Designing a nanobody against an ASCH domain-containing protein

The site on this ASCH domain-containing protein mixes hydrophobic and aromatic side chains with acidic glutamates, small hydroxyl groups and stretches of loop backbone. The chemical problem is to cover the nonpolar parts while giving the polar groups between them partners to replace the water they lose. Computation, not experiment, supplies every structure here and decides whether a mutation helps binding, harms it or leaves it alone.

The target sequence is: MLPPDEVAALPRGEYALPGPLRDRLVAAILTGKKTTTSSLAAEYSLTHTPLPRPGDREVVVDSAGQPVCVTENEQVEIRPLGQVTTAHALGEGEGFANVAEWRAAHVEFWQSLATEPVPLDDDTDVVCVRFRVVQRL

The starting nanobody is: QLQLVESGGGLVQAGGSMRLSCAASGTLILLFVGWHRQAPGKQRELVAKITNRGTDYDDSVKGRFTISRDNTKNTVYLQMNSLKVEDTAVYYCAADTVSLKGRSYWGQGTQVTVSS

Modelled complex:
């Protein structure tokens, strides 16, 4: 169990913008329903951000910015968007029945935030992370 | 690293106008861009944001401020009209990635002072 000062030093895991979506995602993490998360590989290279690795920890925050848990990455894979697995899609904890629903939701979410239309196709690289909660706060 | 540089701030009389600019470095893509402000003694607040789906504004500035983008210059603007003394603040440009958690990039801010 990490002491408070070590928790405060961890990178922050901010899921979505504060609000109803973050609240649902954080609840799903805390109940164990959400064990995966997805990001676009191109954003790591464009922002010069290191890719996530197995063993990486972060502190998850709620919509008020309060720490609620620490997660640890178990597996990190880069997969083309057209090859994201059903297990990964279900692990998002958002109630997707299949990969098609996962894809529709994520493509819409990512494109709704971009400042220009972003072409996302079957060959777009997705960073697929599986994680676990290692400490509740 | 992505760098954001604000410009255009200064002193303006109430009722006046001012345009702020936020230039991104290189050819980096701004994935979610907004203007924030922090008035003396207040918390920093989102003022306006722009995505490919449209613009959104804080209620306190609707009808007076306009966020826009020049795609050829990787620059985002905040046109501020009908300025009020309560608009006095340091204005910050921020960009967030669409898919990376906790990745916000901030400019150093530009002071806007509205005198009565």
């Amino acid at each position: 169990m990490l002491p408070p000062d070590e928790v405060a030093a961890l990178p922050r895991g901010e899921y979505a913008l504060p609000g109803p979506l973050r609240d649902r995602l954080v609840a799903a993490i805390l109940t164990g329903k959400k064990t995966t998360t997805s990001s676009l590989a191109a954003e790591y290279s464009l922002t010069h951000t290191p890719l996530p690795r197995p063993g990486d920890r972060e502190v998850v925050v709620d919509s008020a910015g309060q720490p609620v848990c620490v997660t640890e990455n178990e597996q990190v894979e880069i997969r083309p968007l057209g090859q994201v697995t059903t297990a990964h899609a279900l692990g998002e904890g958002e109630g997707f029945a299949n990969v098609a629903e996962w894809r529709a939701a994520h493509v819409e979410f990512w494109q709704s935030l971009a400042t220009e239309p972003v072409p996302l196709d079957d060959d777009t690289d997705v960073v697929c992370v599986r994680f676990r909660v290692v400490q509740r706060l | 690293q992505l760098q954001l540089v604000e410009s255009g701030g200064g002193l303006v009389q109430a009722g006046g106008s001012m345009r702020l600019s936020c230039a991104a470095s290189g050819t980096l893509i701004l994935l979610f861009v907004g203007w924030h402000r922090q008035a003396p003694g207040k918390q920093r607040e989102l003022v306006a944001k722009i995505t490919n789906r449209g613009t959104d504004y804080d209620d306190s500035v609707k009808g007076r401020f306009t966020i826009s983008r020049d795609n050829t210059k990787n620059t985002v603007y905040l046109q501020m009209n009908s300025l009020k003394v309560e608009d006095t603040a340091v204005y910050y440009c921020a960009a967030d990635t669409v898919s990376l958690k906790g990745r916000s990039y901030w400019g150093q801010g530009t002071q806007v002072t509205v005198s009565s």

Residues are numbered sequentially along each chain, not by an antibody scheme. Every mutation is in the binder, and each variant is compared with its parent, the best design so far.

S99G, in CDR3, is level with the parent by the score. Ser99 rests against the target's Ser39, Leu40 and Trp110 and hydrogen bonds to Glu43 and the Leu40 backbone, whereas glycine only grazes Glu43, Phe109 and Trp110. Other contacts shift and may compensate: the binder's Thr97 gains a hydrogen bond to Glu43, and its Leu100 trades packing against Glu43 and Tyr44 for a backbone bond with Ala16. The starting design remains the parent.

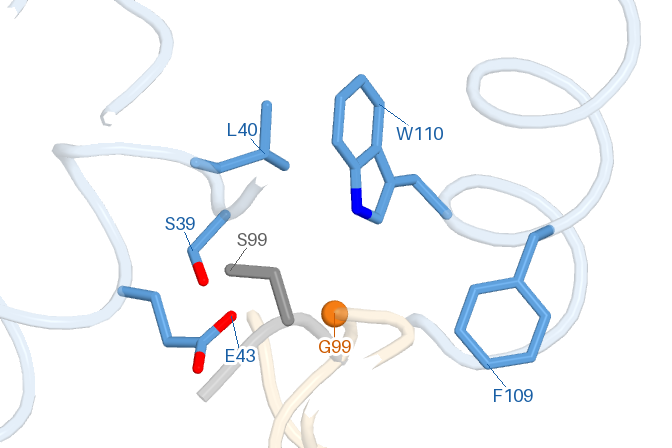
S99G beside target Ser39, Leu40, Glu43 and Trp110, with the old side chain in gray, the new residue in orange and the target in blue. Only one of the repeated predictions is pictured each time, with dashes for its possible hydrogen bonds; some don't hold up in repeat predictions, and the text doesn't count them.

L31F, in CDR1, is superior by the score and becomes the parent. Leu31 offers only a backbone hydrogen bond with the target's Thr115. Phenylalanine keeps it, adds another from its backbone to Thr115 and reaches the target's Thr47. CDR2 also gains contacts with Gln111, Ser112 and Glu116, so the benefit may come from a small resettling of the binder as much as from the ring itself.

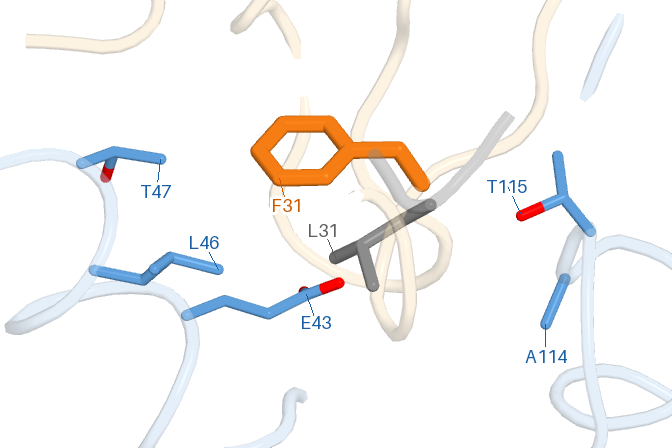
L31F with target Leu46, Thr47 and Thr115.

S99Y with Y105T, both in CDR3, gives a far inferior variant. In the parent, Ser99 sits among the target's Ser39, Leu40, Glu43 and Trp110, and Tyr105 leans on Thr47. The variant has no reliable predicted placement. Tyrosine may be too bulky for the serine's niche, or threonine too short to reach Thr47, but the two effects cannot be separated.

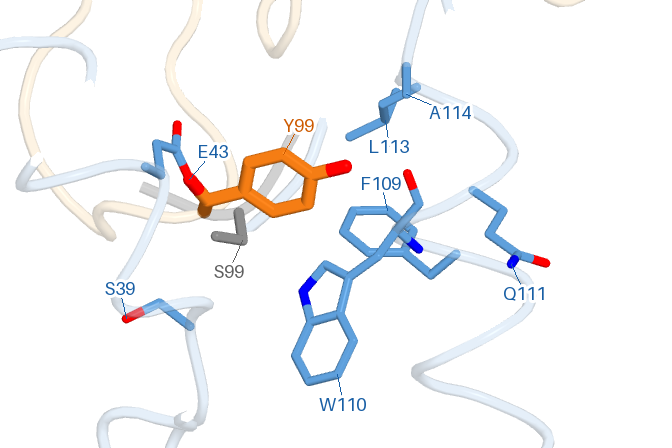
S99Y among target Ser39, Glu43, Phe109 and Trp110.

By the score, V98A in CDR3 is far inferior. Val98 nestles against the target's Trp110, Leu113 and Ala114 while its backbone hydrogen bonds to Glu43. With alanine, the complex cannot be modelled with confidence. Removing valine's branches probably leaves this hydrophobic patch underfilled.

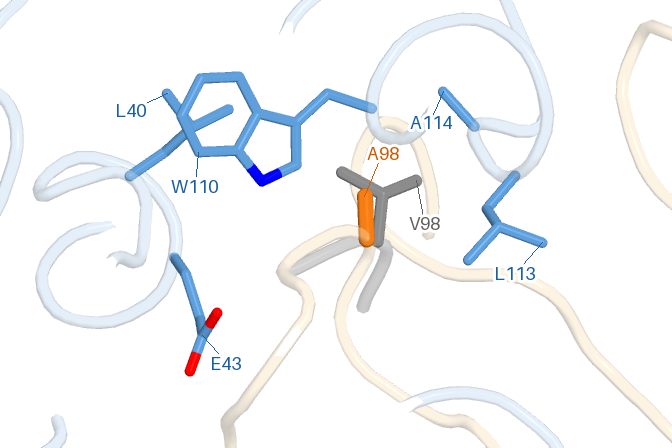
V98A with target Glu43, Trp110, Leu113 and Ala114.

Combining F32E in CDR1 with Y105Q in CDR3 is also far inferior to the parent. Phe32 covers the target's Leu17 and Leu113, and the binder's Tyr105 touches Thr47; where their replacements would sit is uncertain. Burying a carboxylate between leucines should be costly, although the loss of the tyrosine could also be responsible.

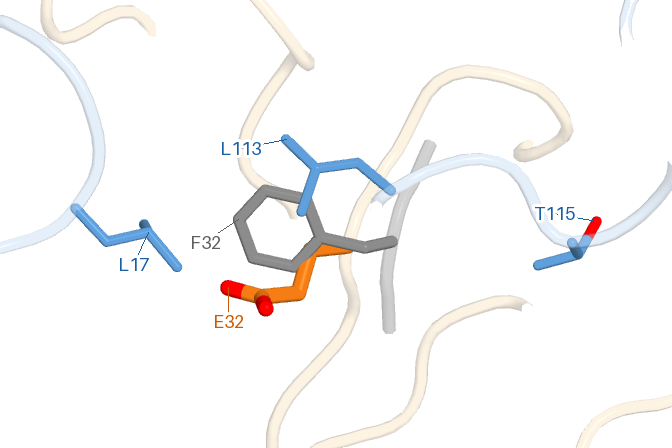
F32E near target Leu17, Leu113 and Thr115.

L28T, in CDR1, is far inferior by the score. Leu28 meets the target through a backbone hydrogen bond to Thr115, which threonine could in principle make too, yet the variant has no dependable binding geometry. The contacts do not explain this. Leucine may support the shape of the loop from within the binder.

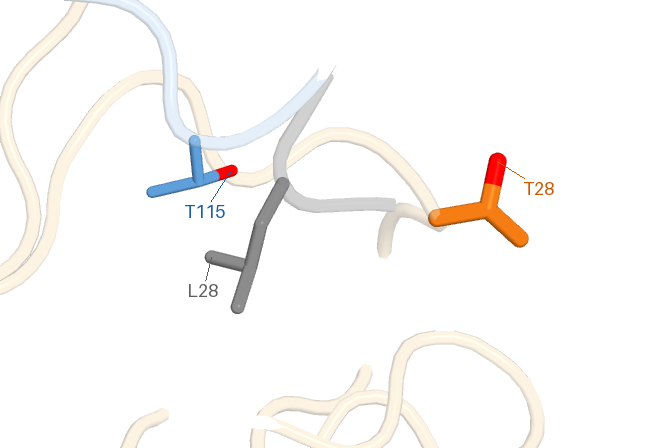
L28T laid onto the parent's pose, beside target Thr115.

The CDR3 mutation L100Y is inferior to the parent. Here Leu100 lies against the target's Glu43, Tyr44 and Thr49, with a backbone hydrogen bond to Glu43. The tyrosine variant cannot be placed reliably, so its contacts are unknown. A long, rigid ring with a polar tip may be harder to accommodate than an aliphatic side chain.

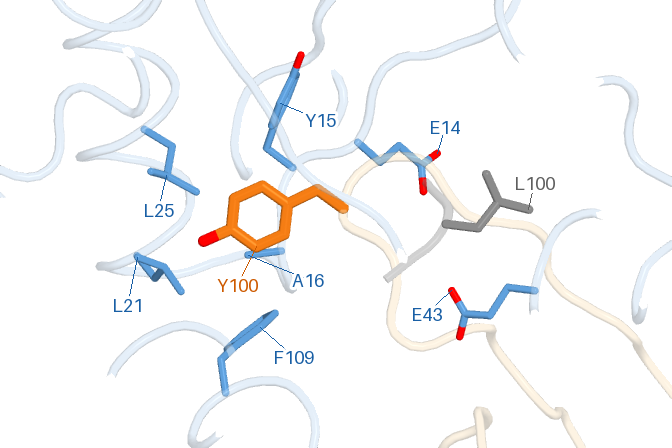
L100Y overlaid on the parent's pose, with target Tyr15, Ala16, Leu25, Glu43 and Phe109.

With L28N in CDR1, the design is far inferior by the score. The parent's backbone bond to the target's Thr115 again offers no explanation, and the modelled complex is again uncertain. Threonine and asparagine differ in shape but are both polar, which suggests that leucine's hydrophobic character matters at this position.

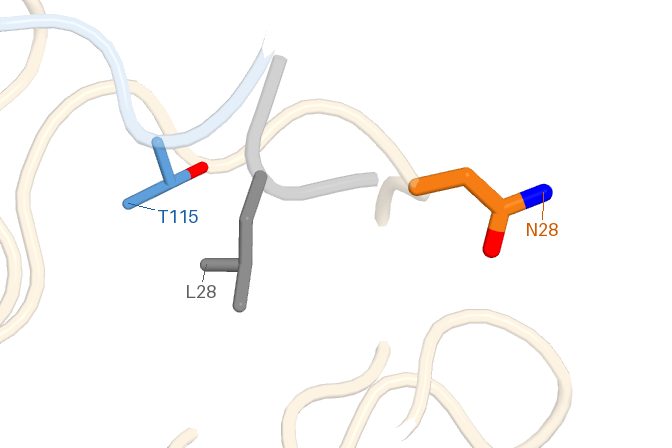
L28N superimposed on the parent's pose, next to target Thr115.

F31Y, in CDR1, comes out about equal by the score. The hydroxylated ring touches the target's Leu46 instead of Thr47, and the backbone bonds to Thr115 persist. Elsewhere, the binder's Asn71 gains a hydrogen bond to Glu116 as its Asn52 loses one, and its Leu100 leaves Thr49. These exchanges appear to balance, and the parent keeps Phe31.

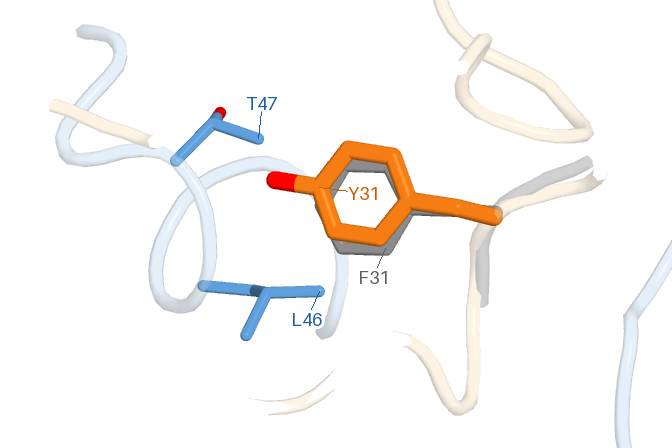
F31Y with target Leu46 and Thr47.

N52G in CDR2 together with G102I in CDR3 is superior by the score, and both mutations are carried forward. Asn52 hydrogen bonds to the target backbone at Gln111, Ala114 and Glu116 and lies against Glu116 and Pro117. Gly52 instead bonds backbone to backbone with Ser112, Leu113 and Ala114, perhaps because having no side chain allows a closer approach. Gly102 hardly reaches the target's Glu14, whereas Ile102 forms a backbone bond with it and covers Ala16 and Leu17.

The effects spread. Among other shifts, the binder's Arg53 gains a backbone bond with Ser112 and its Thr27 reaches Leu46, while its Val33 leaves Thr115. Better backbone pairing and added hydrophobic contact are both plausible causes, and neither mutation can be credited alone.

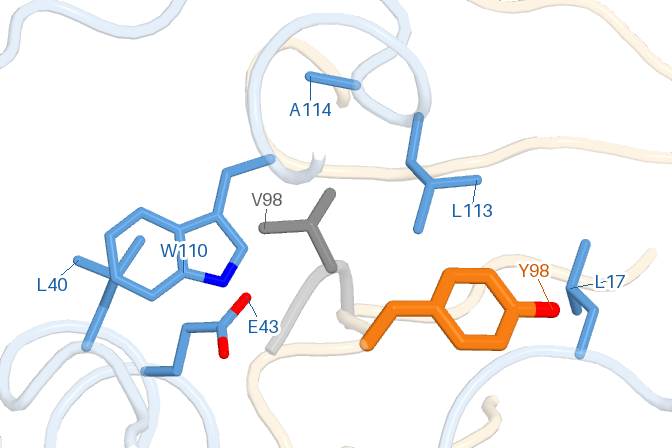

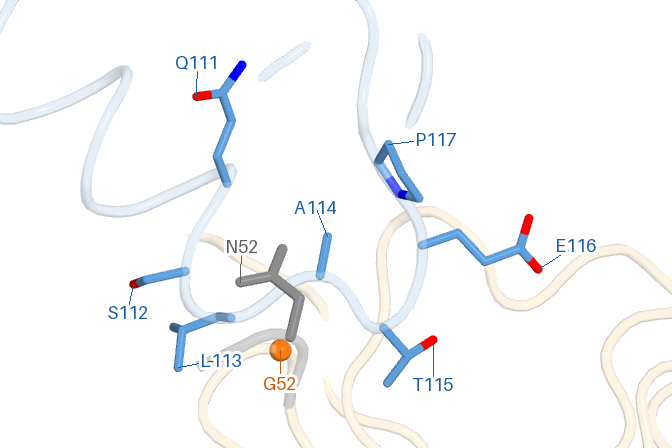

N52G along the target segment from Gln111 to Pro117.

The pair L30P in CDR1 and I102N in CDR3 is far inferior to this new parent. Leu30 fits among the target's Ala42, Glu43, Leu46 and Val118, and Ile102 covers Ala16 and Leu17 while bonding to the Glu14 backbone. No trustworthy arrangement emerges for the variant. Proline could distort CDR1, and asparagine puts a polar amide by a nonpolar surface; either or both may be at fault.

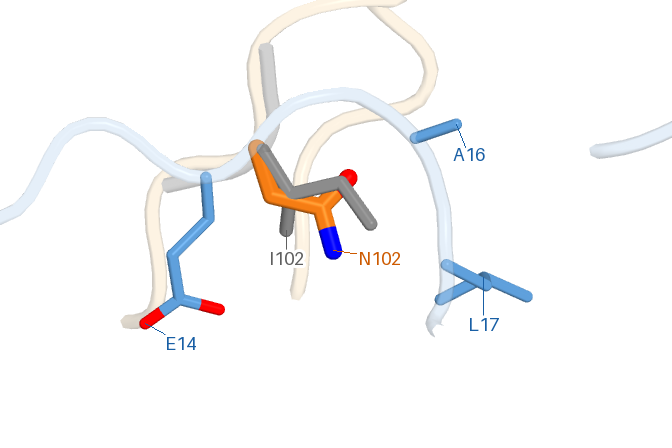
I102N beside target Glu14, Ala16 and Leu17.

D96Y, in CDR3, is superior by the score and joins the parent. Asp96 has no consistent contact with the target, while tyrosine reaches the target's Leu17. The binder's Val98 gives up a backbone hydrogen bond to Trp110. Covering the leucine with a ring seems to outweigh that loss, and removing a negative charge near an acidic surface may also help.

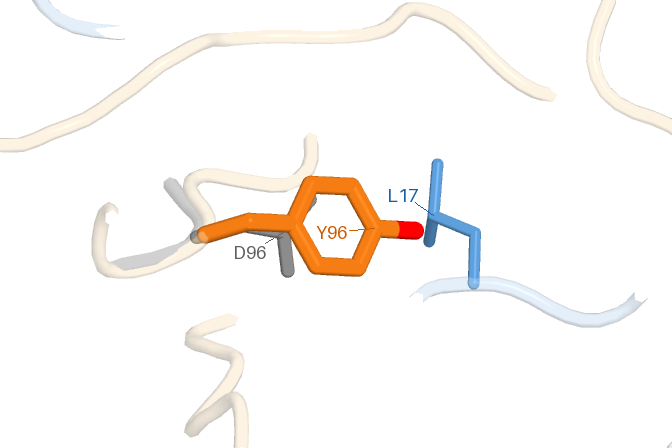
D96Y with target Leu17.

F31T, in CDR1, leaves the score essentially unchanged, so Phe31 stays. The ring's contact with the target's Thr47 gives way to a backbone hydrogen bond from Thr31 to the target's Thr115. The binder's Leu2 takes over at Thr47 with packing and a backbone bond, while its Arg103 loses a hydrogen bond to Thr49. An aromatic residue thus looks dispensable here, at least when another residue can cover Thr47.

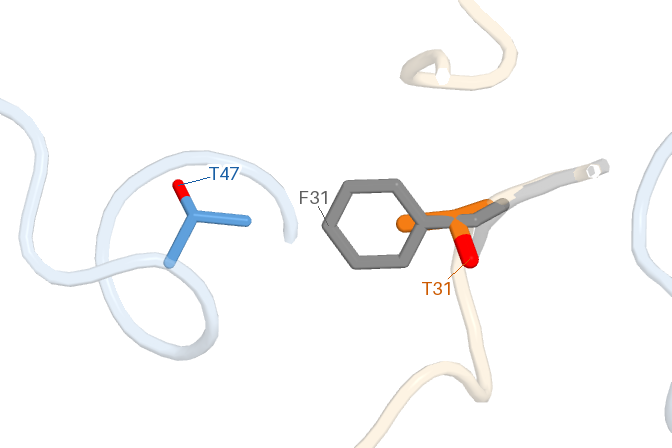
F31T next to target Thr47.

By the score, L100P in CDR3 is superior, and it is carried forward. In this parent, Leu100 has moved from its earlier partners to the target's Leu25 and Phe109 and shares a backbone bond with Ala16. Proline keeps the Ala16 and Phe109 contacts but not Leu25. The neighbouring Ser99 gains hydrogen bonds to the target's Trp110 and Leu40 backbone, although the binder's Arg103 loses a salt bridge with Glu43. Proline's restricted backbone may hold the loop in a shape that suits the serine.

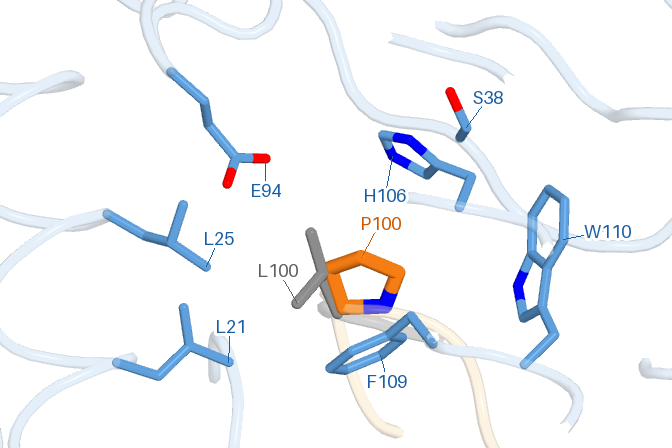
L100P among target Leu21, Leu25, Phe109 and Trp110.

R103K, in CDR3, is inferior by the score. Arg103 lies along the target's Tyr44 and Thr49 and hydrogen bonds to Thr49 and the Glu43 backbone. Lysine merely brushes Glu43 and Thr49, and the binder's Ser99 loses its bonds to Leu40 and Trp110, though its Val98 and Ile102 gain contacts. Since the charge is conserved, the flat guanidinium group and its several hydrogen bond donors are probably what this surface favors.

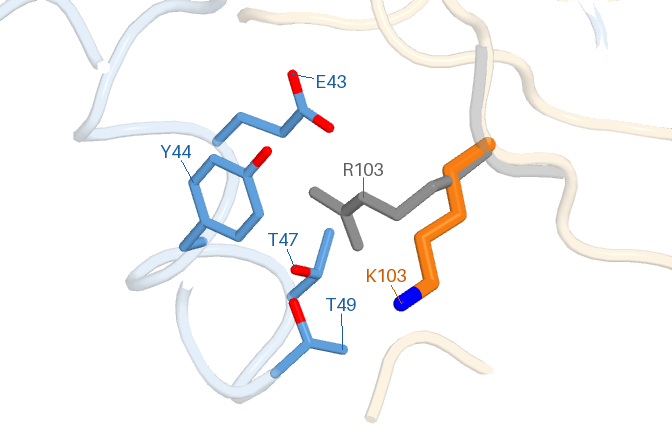
R103K with target Glu43, Tyr44 and Thr49.

The CDR3 variant T97V is far inferior to the parent. Threonine and valine are similar in shape and both touch the target's Glu43, so the direct contact does not explain the difference. However, the binder's Ser99 loses its packing against Ser39 and its bonds to Leu40 and Trp110, and gains such as a salt bridge from its Arg103 to Glu43 do not compensate. The threonine hydroxyl may help organise CDR3, or may suit the nearby carboxylate better than a methyl group does.

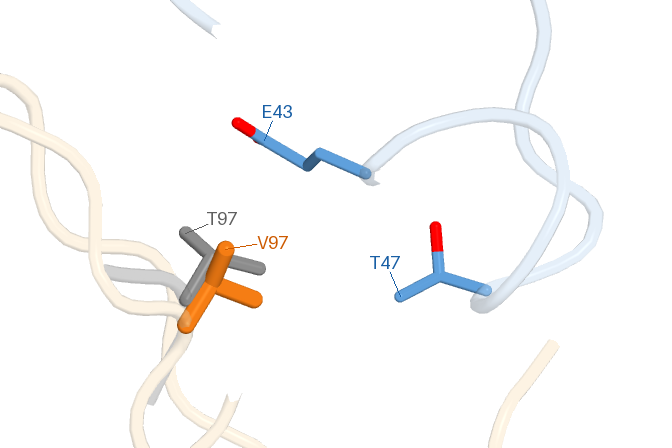
T97V beside target Glu43 and Thr47.

F32L, in CDR1, is inferior by the score. Phe32 spans the target's Leu17 and Leu113, whereas leucine reaches only Leu113. Hydrophobicity alone appears insufficient, and the ring's breadth is probably needed to bridge these separate parts of the target chain.

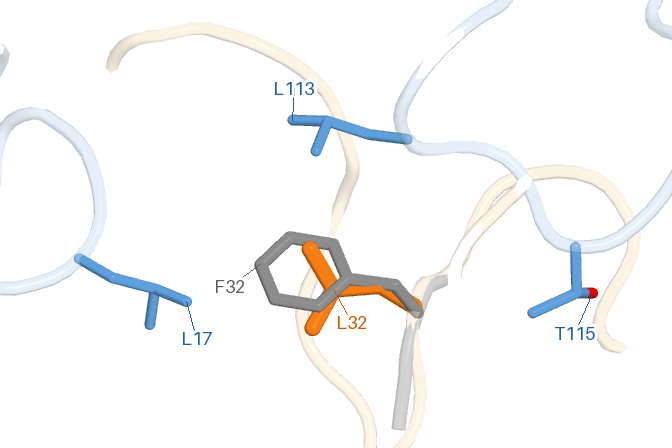
F32L with target Leu17, Leu113 and Thr115.

The best design overall carries L31F, N52G, D96Y, L100P and G102I. It is far superior to the starting nanobody by the score, and its interface is predicted with confidence.

Its sequence is: QLQLVESGGGLVQAGGSMRLSCAASGTLILFFVGWHRQAPGKQRELVAKITGRGTDYDDSVKGRFTISRDNTKNTVYLQMNSLKVEDTAVYYCAAYTVSPKIRSYWGQGTQVTVSS

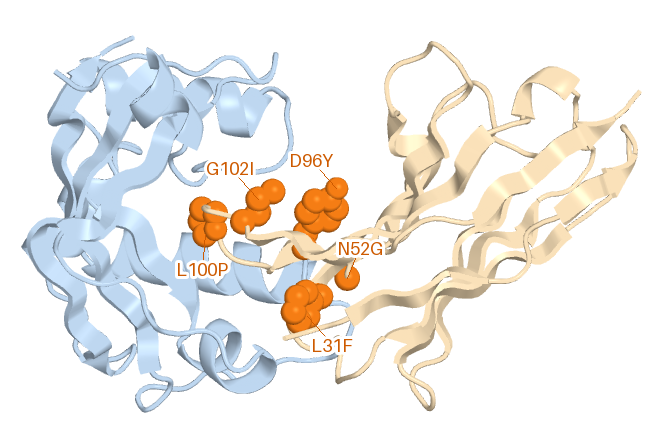
The whole final complex, with the target in pale blue, the binder in pale orange and the side chains that differ from the start as orange spheres.

The predictions favor a binder that covers the target's Leu17, Trp110 and Leu113 with closely fitted nonpolar side chains: valine at 98 and aromatic rings at 32 and 96. They also favor backbone pairing with the target's Ser112 to Ala114 and with Glu14 and Ala16, supplied by Gly52 and Ile102, whose benefit is known only as a pair, and by Pro100. On the polar surface around the target's Glu43, the preferred binder residues are threonine at 97 and arginine at 103, while serine or glycine serves at 99 in the starting design. The binder's Arg53, Arg69 and Lys101 form modelled salt bridges with Glu108, Glu116 and Glu58, though no variant tests them. Position 31 is tolerant, accepting tyrosine or threonine in place of phenylalanine.

The predictions argue against shrinking or greatly enlarging Val98, making Leu28 polar, placing tyrosine at 100, and the seemingly conservative T97V, R103K and F32L. Tyrosine at 99, glutamate at 32, proline at 30, asparagine at 102 and replacements of Tyr105 are also suspect, but the evidence against them comes only from paired mutations.